Nanobody variants against the tetracyclin repressor-like C-terminal domain-containing protein

The target is the tetracyclin repressor-like C-terminal domain-containing protein from Actinomycetota.

Target sequence: MLDSEQRRTFAALADVLIPASGPMPSATAAGVPEALIDQVLGYRPDLAETFAGAVASCAGQGPEAALDELAARRPDQFQALTLLTAGAYFLSPQVKSALPYDSPPRAAHDDTDAYVDMLVDVVERGFPTA

Starting nanobody, numbered sequentially rather than by an antibody scheme: EVQLVESGGGLVQPGRSLTLSCAASGFTFSIFIMGWYRQAPGKQRELVAAISGDRTNYADSVKGRFTISRDNAKNSIYLQMNSLRPEDTALYYCARGSIIHPSNVGVWGQGTQVTVSS

Here is the predicted structure of the unmutated complex.
Amino acid sequence: MLDSEQRRTFAALADVLIPASGPMPSATAAGVPEALIDQVLGYRPDLAETFAGAVASCAGQGPEAALDELAARRPDQFQALTLLTAGAYFLSPQVKSALPYDSPPRAAHDDTDAYVDMLVDVVERGFPTA
Amino acid sequence: EVQLVESGGGLVQPGRSLTLSCAASGFTFSIFIMGWYRQAPGKQRELVAAISGDRTNYADSVKGRFTISRDNAKNSIYLQMNSLRPEDTALYYCARGSIIHPSNVGVWGQGTQVTVSS
Repeated sequence: MLDSEQRRTFAALADVLIPASGPMPSATAAGVPEALIDQVLGYRPDLAETFAGAVASCAGQGPEAALDELAARRPDQFQALTLLTAGAYFLSPQVKSALPYDSPPRAAHDDTDAYVDMLVDVVERGFPTA
Repeated sequence: EVQLVESGGGLVQPGRSLTLSCAASGFTFSIFIMGWYRQAPGKQRELVAAISGDRTNYADSVKGRFTISRDNAKNSIYLQMNSLRPEDTALYYCARGSIIHPSNVGVWGQGTQVTVSS
């Protein structure tokens, strides 16, 4: 679905949206711009055109500035971009294996509560989590 | 340049209140999960509160006493800290998480010190 240039552009955007932090991988390290985004686009073909438009709008720009402008000017495209990126991230086996023990016991508990809130958001947006 | 600047820390007596502020520049923070972290001497940095859209989440140790809020027009988040205790003494950091998790911290502030002394 995405060509090589679109994947390169998307990879840069995705790493701004989901950077590496501690044991949690960045979007790129989790494999999001590879097969996972294609799988998610297959689950939400209704968003595929809007997603492609978001990526195209960000081409040839620094990813931070592009995302900031996209969010302001095309919130529909930004919403599709972030939703599909998050959905793809949670499909990653690396992400799934990192969740239960990525922090000290107390910090891990607090992080686990935050993960539950994020999973509810992803499910409410229509993506399978399992 | 993406920046987070905390303010509002200080020395207070137990039972009193403080409001921390974090001003963000160089990005529209409303699209990220934003959070407050703290680090007490000799301890690891821990998540205190996070905000994403209308959703908030708190560490168990601060629930009912602390409130995170945001003002999108000022590109700022706040931490209202009530009923402060000596164990709340820490360096408090504003953080930009990811779009999915406050612990995916890509940007940190420099921190503001809160000291609760009896």

All structures and binding outcomes here are computed, and none has been tested by experiment.

The first candidate changes binder isoleucine 100 to arginine and is predicted to reduce affinity compared with the starting design. Ile100, in CDR3, rests against the target's Ile18, Ala86, Tyr89, Phe90 and Met118. Arginine yields no reliable model of the complex, plausibly because a long, charged side chain suits this hydrophobic patch poorly.

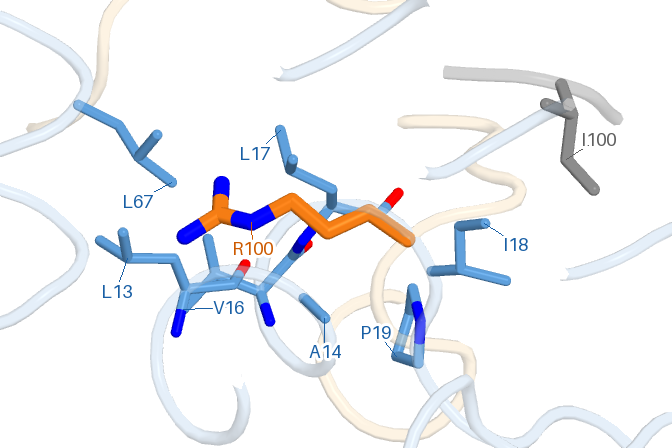
Isoleucine 100 to arginine, overlaid on the earlier pose, with the old side chain gray, the new one orange and target residues including Leu17 and Ile18 blue. In every panel, a dashed line is a polar contact in that particular model; a bond that most other predictions lack is treated as absent in the text.

Predicted affinity for histidine 101 to leucine with asparagine 104 to glycine is compromised. In the starting CDR3, His101 touches target Tyr115, and Asn104 hydrogen-bonds to the backbone of target Pro19. The variant cannot be placed with confidence. Glycine removes a polar side chain and may loosen the loop, but either mutation could be responsible.

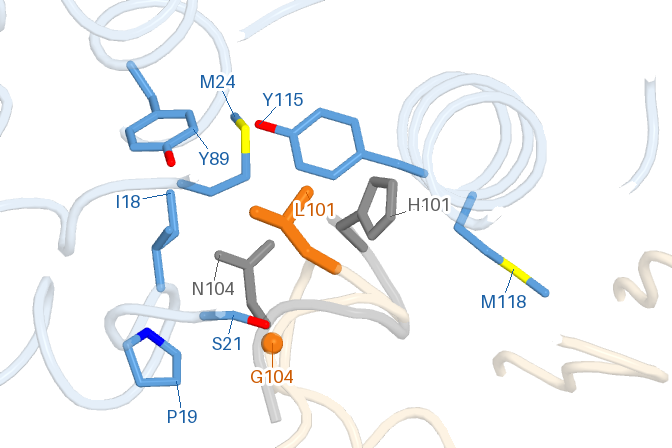
Histidine 101 to leucine and asparagine 104 to glycine, with target Pro19, Tyr89 and Tyr115.

With phenylalanine 27 to asparagine, modeled binding improves, and this candidate becomes the running best. In CDR1, Phe27 only grazes target Glu64 and Asp68. Asn27 hydrogen-bonds to both the side chain and backbone of target Asp68 and lies against Ala72, so a small amide appears to suit this acidic spot. As the pose shifts, binder Thr28 trades a hydrogen bond to target Asp68 for packing on Leu67 and Phe78, and binder Phe32 reaches target Leu17.

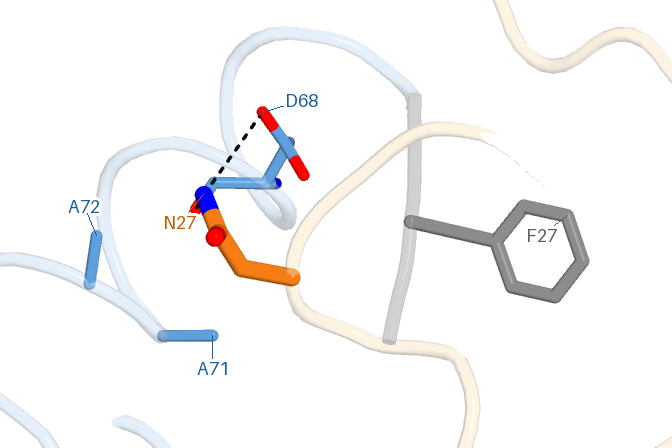
Phenylalanine 27 to asparagine beside target Asp68, Ala71 and Ala72, with the old binder overlaid on the new pose.

Changing asparagine 57 to lysine is predicted to preserve affinity. Asn57, in CDR2, has no lasting contact with the target, while lysine reaches target Asp113. Despite the opposite charges, the contact is packing rather than a salt bridge, and the mutation is not kept.

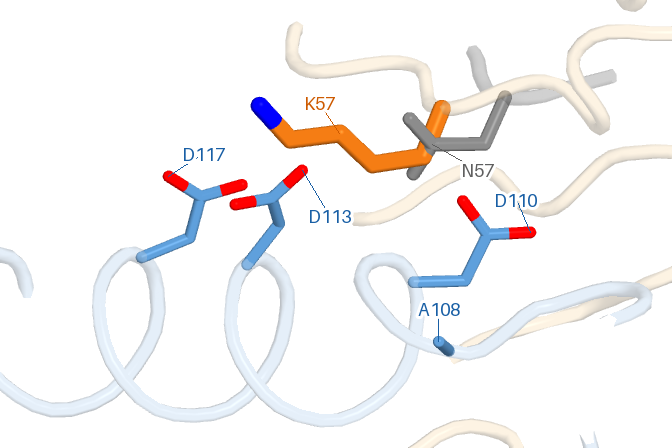
Asparagine 57 to lysine, with target Asp110, Asp113 and Asp117.

Expected affinity for threonine 28 to tryptophan is severely compromised. Thr28, in CDR1, sits against target Leu67 and Phe78, and with tryptophan no dependable pose emerges. A space that accommodates threonine probably has too little room for an indole ring.

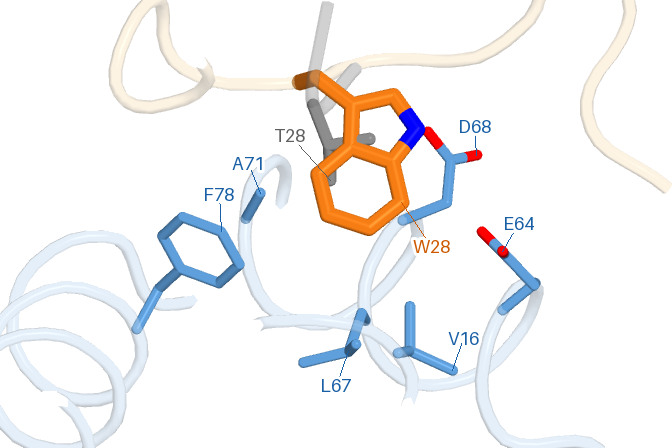
Threonine 28 to tryptophan, with target Leu67, Asp68 and Phe78.

With asparagine 104 to isoleucine, computed binding weakens relative to the running best. Isoleucine touches target Pro19, Ser21 and Met24 but cannot make asparagine's hydrogen bond to the Pro19 backbone. The binder also moves, and its Arg55 loses a salt bridge to target Asp113. The added packing apparently fails to repay these polar losses.

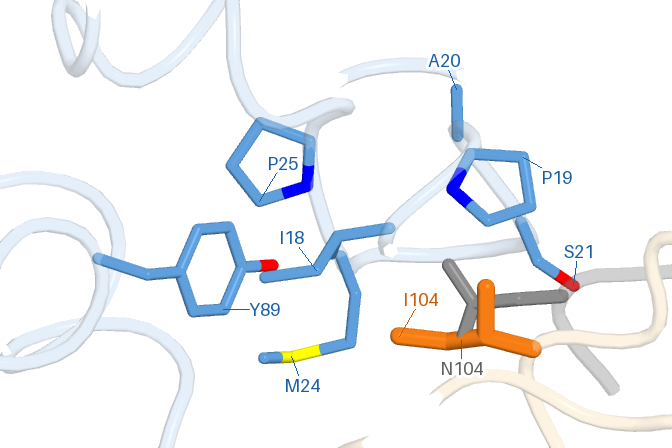
Asparagine 104 to isoleucine, with target Pro19, Ser21 and Met24.

Changing serine 98 to tryptophan is predicted to reduce affinity sharply. Ser98, in CDR3, lies against target Ile18, and the variant has no credible bound arrangement. The large ring may crowd the spot where neighboring binder Ile99 pairs its backbone with that of target Leu17.

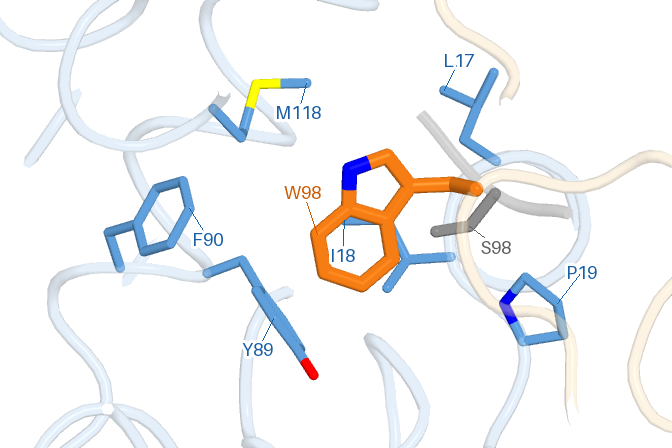
Serine 98 to tryptophan, overlaid on the earlier pose, with target Leu17, Ile18 and Pro19.

Predicted affinity for serine 98 to threonine with asparagine 104 to histidine is severely compromised. The original residues meet target Ile18 and Pro19, respectively, and the double mutant cannot be positioned reliably. Even an extra methyl group may be unwelcome at binder position 98, but the loss of Asn104 could equally explain the result.

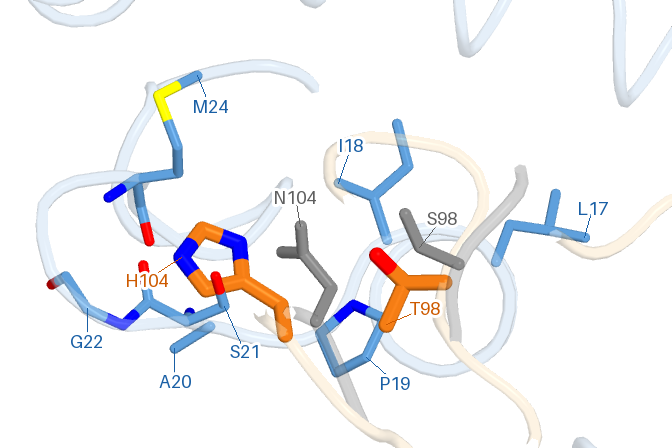
Serine 98 to threonine and asparagine 104 to histidine, overlaid on the earlier pose, with target Ile18, Pro19 and Ser21.

With glycine 26 to glutamate and arginine 55 to threonine, modeled binding weakens. Gly26, in CDR1, scarcely meets target Asp68, whereas glutamate brings a like charge close to it. In CDR2, threonine gives up arginine's salt bridges to target Asp113 and Asp117. The pose shifts, and binder Asn27 loses its hold on the target's Asp68 backbone and Ala72. Both mutations look electrostatically unfavorable, though their effects are not separated.

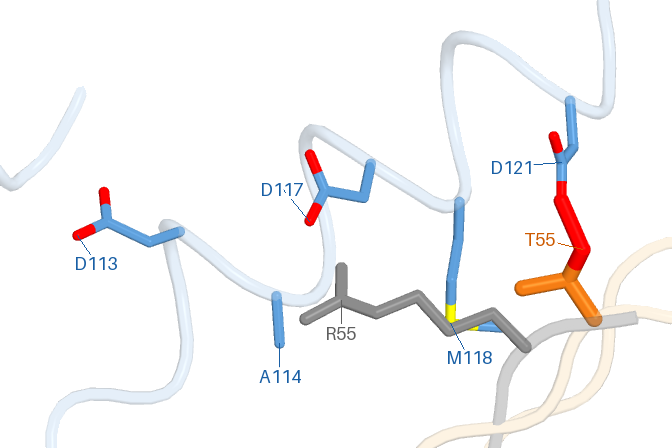
Arginine 55 to threonine, with target Asp113, Asp117 and Asp121.

Changing isoleucine 31 to methionine and serine 98 to leucine is predicted to reduce affinity greatly. Ile31, in CDR1, contacts target Phe78, and binder Ser98 contacts target Ile18. The variant gives no trustworthy pose. This again fits a size limit at position 98, although methionine may contribute.

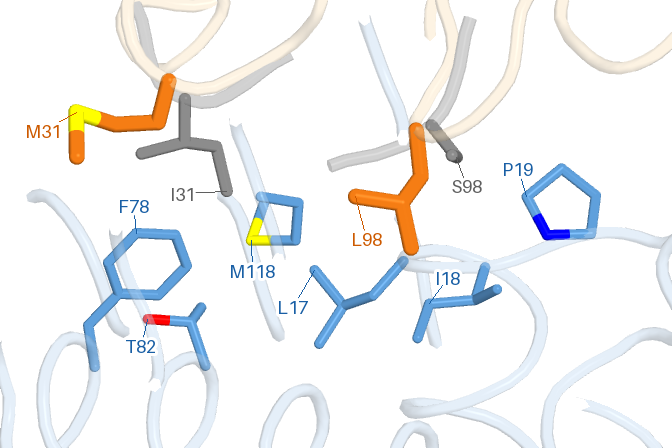
Isoleucine 31 to methionine and serine 98 to leucine, overlaid on the earlier pose, with target Ile18, Phe78 and Thr82.

Expected affinity for isoleucine 100 to valine is improved, and Val100 joins Asn27 in the running best. Valine keeps the contacts with target Ile18, Tyr89 and Phe90 and adds Ala86, which isoleucine does not engage in the preceding best. The pose adjusts, bringing binder Leu47 against target Phe127. A shorter side chain that is still hydrophobic may let the loop seat more comfortably.

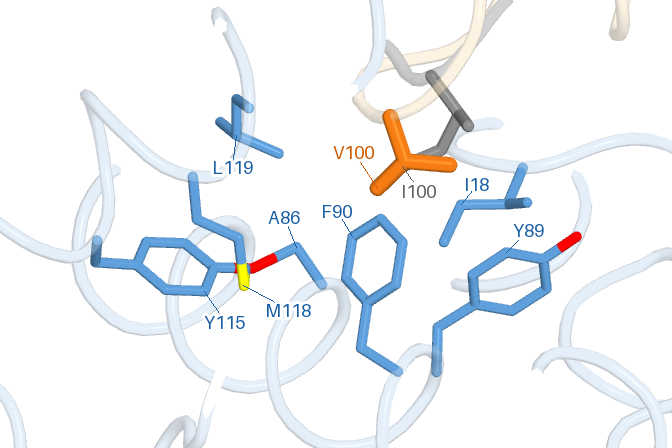
Isoleucine 100 to valine, with target Ile18, Ala86, Tyr89 and Phe90.

With phenylalanine 32 to methionine and isoleucine 99 to tyrosine, computed binding weakens greatly. Phe32 in CDR1 and Ile99 in CDR3 both rest on target Leu17, and Ile99 also bonds to its backbone and touches target Ile18 and Thr82. No convincing complex results. Tyrosine may be too bulky here, but losing the Phe32 ring could matter too.

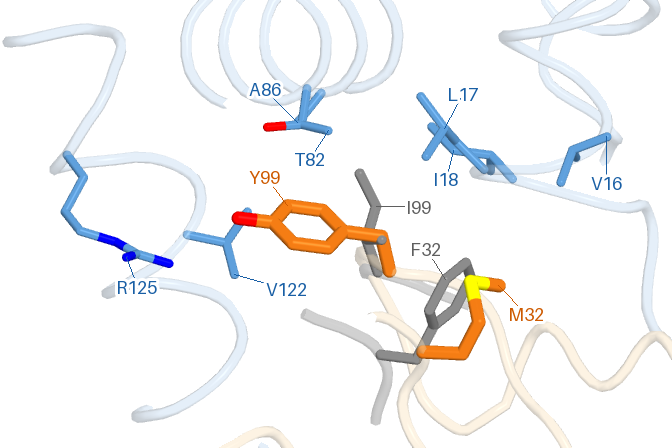
Phenylalanine 32 to methionine and isoleucine 99 to tyrosine, with target Leu17, Ile18 and Thr82.

Changing alanine 50 to lysine and isoleucine 99 to leucine is predicted to reduce affinity sharply. Lys50, in CDR2, lacks alanine's contact with target Phe127, which binder Leu47 also loses as the pose moves. Leucine retains isoleucine's contacts, adding packing on target Ala86 and a backbone hydrogen bond to target Arg125. These contacts do not explain so large a drop, and neither mutation is tested alone.

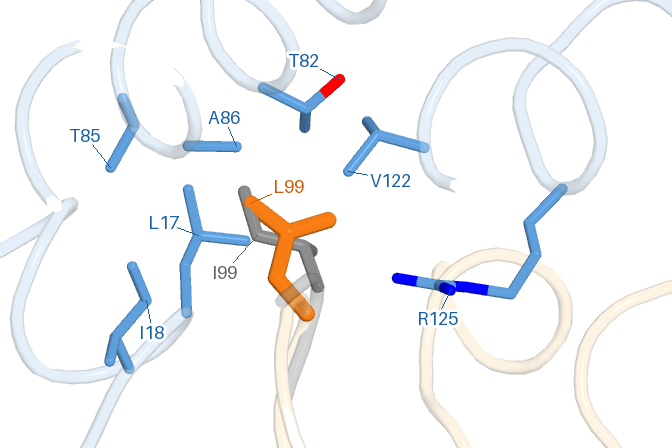
Isoleucine 99 to leucine, with target Leu17, Thr82, Ala86 and Arg125.

Predicted affinity for alanine 59 to tyrosine with asparagine 104 to aspartate is essentially unaltered. Position 59, in CDR2, makes no steady contact either way. Binder Asp104 exchanges contacts with target Pro19 and Met24 for a backbone hydrogen bond to target Ser21. In the shifted pose, binder Ser103 and Val105 lose their bonds to that serine, while binder His101 gains one to target Tyr89. Gains and losses seem to cancel, and neither mutation is kept.

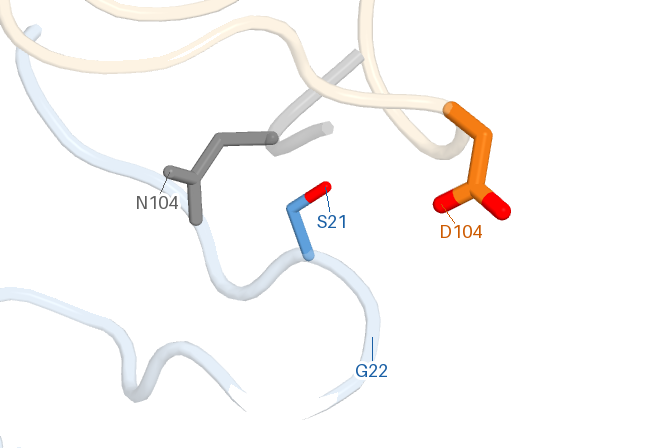
Asparagine 104 to aspartate beside target Ser21 and Gly22, with the old binder overlaid on the new pose.

With asparagine 27 to phenylalanine, a return to the starting residue, modeled binding weakens greatly. Asparagine's hydrogen bonds to target Asp68 give way to glancing contact with Glu64 and Asp68. Binder Thr28 takes over bonding to target Asp68 and touches Ala71, but leaves Leu67 and Phe78. This suggests that Asn27 helps both directly and by positioning its neighbor.

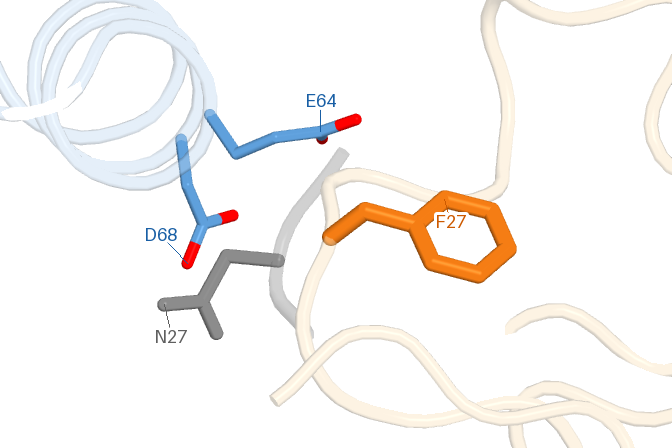
Asparagine 27 to phenylalanine beside target Glu64 and Asp68, with the old binder overlaid on the new pose.

Changing asparagine 27 to tyrosine and glycine 106 to arginine is predicted to reduce affinity steeply. Binder Asn27 engages target Asp68 and Ala72, while Gly106, in CDR3, only brushes target Pro19. The variant's placement is uncertain. The result resembles that of phenylalanine at position 27, although arginine may add its own penalty.

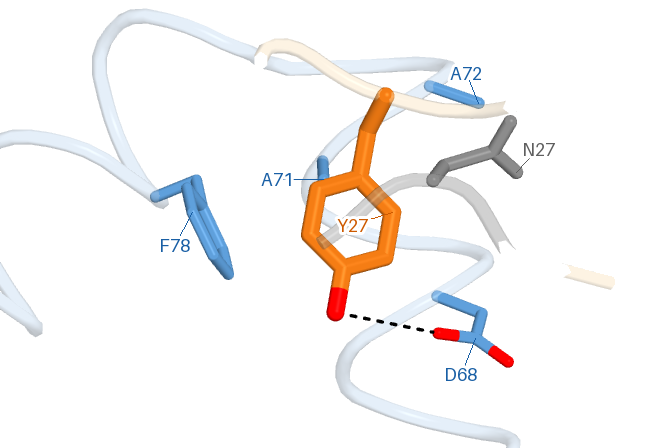
Asparagine 27 to tyrosine, with target Asp68, Ala71 and Ala72.

Expected affinity for alanine 50 to tryptophan with tyrosine 58 to methionine is improved, and both CDR2 mutations are kept. Ala50 contacts target Phe127 and Tyr58 skims it, yet neither replacement steadily touches the target. The binder repositions, and its Leu47 also leaves Phe127. Its Ile31 backbone and Ser52 now hydrogen-bond to target Arg125, and its Arg55 forms a salt bridge with target Asp121. The benefit therefore appears indirect and cannot be assigned to either mutation alone.

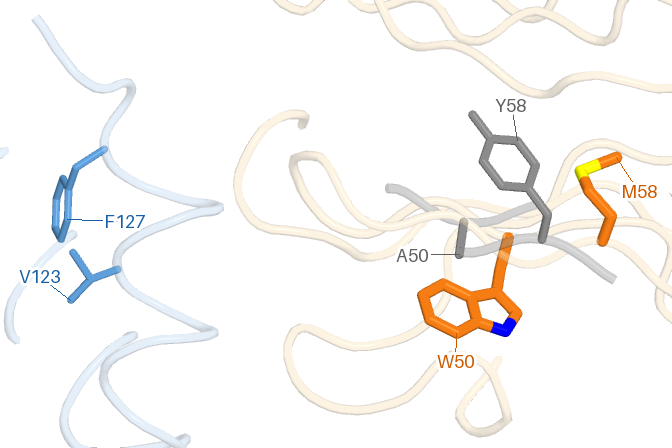
Alanine 50 to tryptophan and tyrosine 58 to methionine, with target Val123 and Phe127.

This candidate is the best overall. It carries Asn27, Trp50, Met58 and Val100, has a confidently modeled interface and is predicted to bind far better than the starting design.

Final sequence: EVQLVESGGGLVQPGRSLTLSCAASGNTFSIFIMGWYRQAPGKQRELVAWISGDRTNMADSVKGRFTISRDNAKNSIYLQMNSLRPEDTALYYCARGSIVHPSNVGVWGQGTQVTVSS

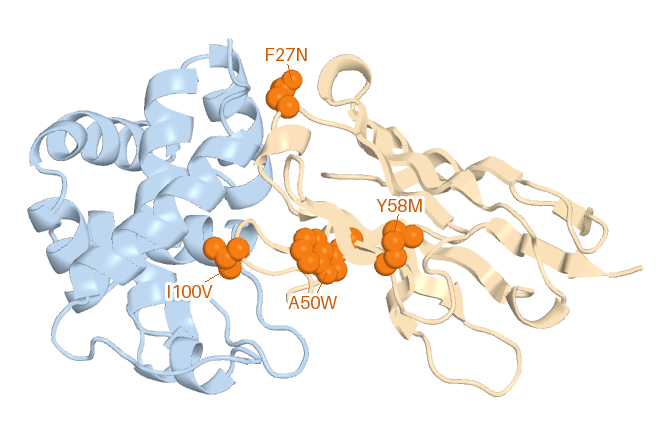
The whole final complex, with the target pale blue, the binder pale orange and side chains that differ from the start as orange spheres.

The predictions favor a binder with a compact CDR3 set against the target's hydrophobic surface. That means a small residue such as serine at position 98 against target Ile18, isoleucine at 99 pairing backbones with target Leu17, and a short nonpolar side chain at 100 against target Ala86, Tyr89 and Phe90, where valine outranks isoleucine. Position 104 appears to prefer a small polar residue near target Pro19 and Ser21, with asparagine retained and aspartate tolerated in one double mutant.

In CDR1, the models favor asparagine at 27 to hydrogen-bond with target Asp68, and a compact threonine at 28 against target Leu67 and Phe78. Binder Ile31 and Phe32 add hydrophobic packing, though neither is varied alone. Binder Arg55 and Arg96 complement target Asp121 and Glu64, and the Trp50 and Met58 pair favors a pose that engages target Arg125.

The predictions argue against aromatic residues at binder position 27, bulk at 28 or 98, arginine at 100 and isoleucine at 104. Paired mutations also counsel caution about replacing Ile99 or Arg55, or introducing an acid at 26 or lysine at 50. Added contacts alone are a poor guide, since several candidates gain them with no rise in predicted affinity.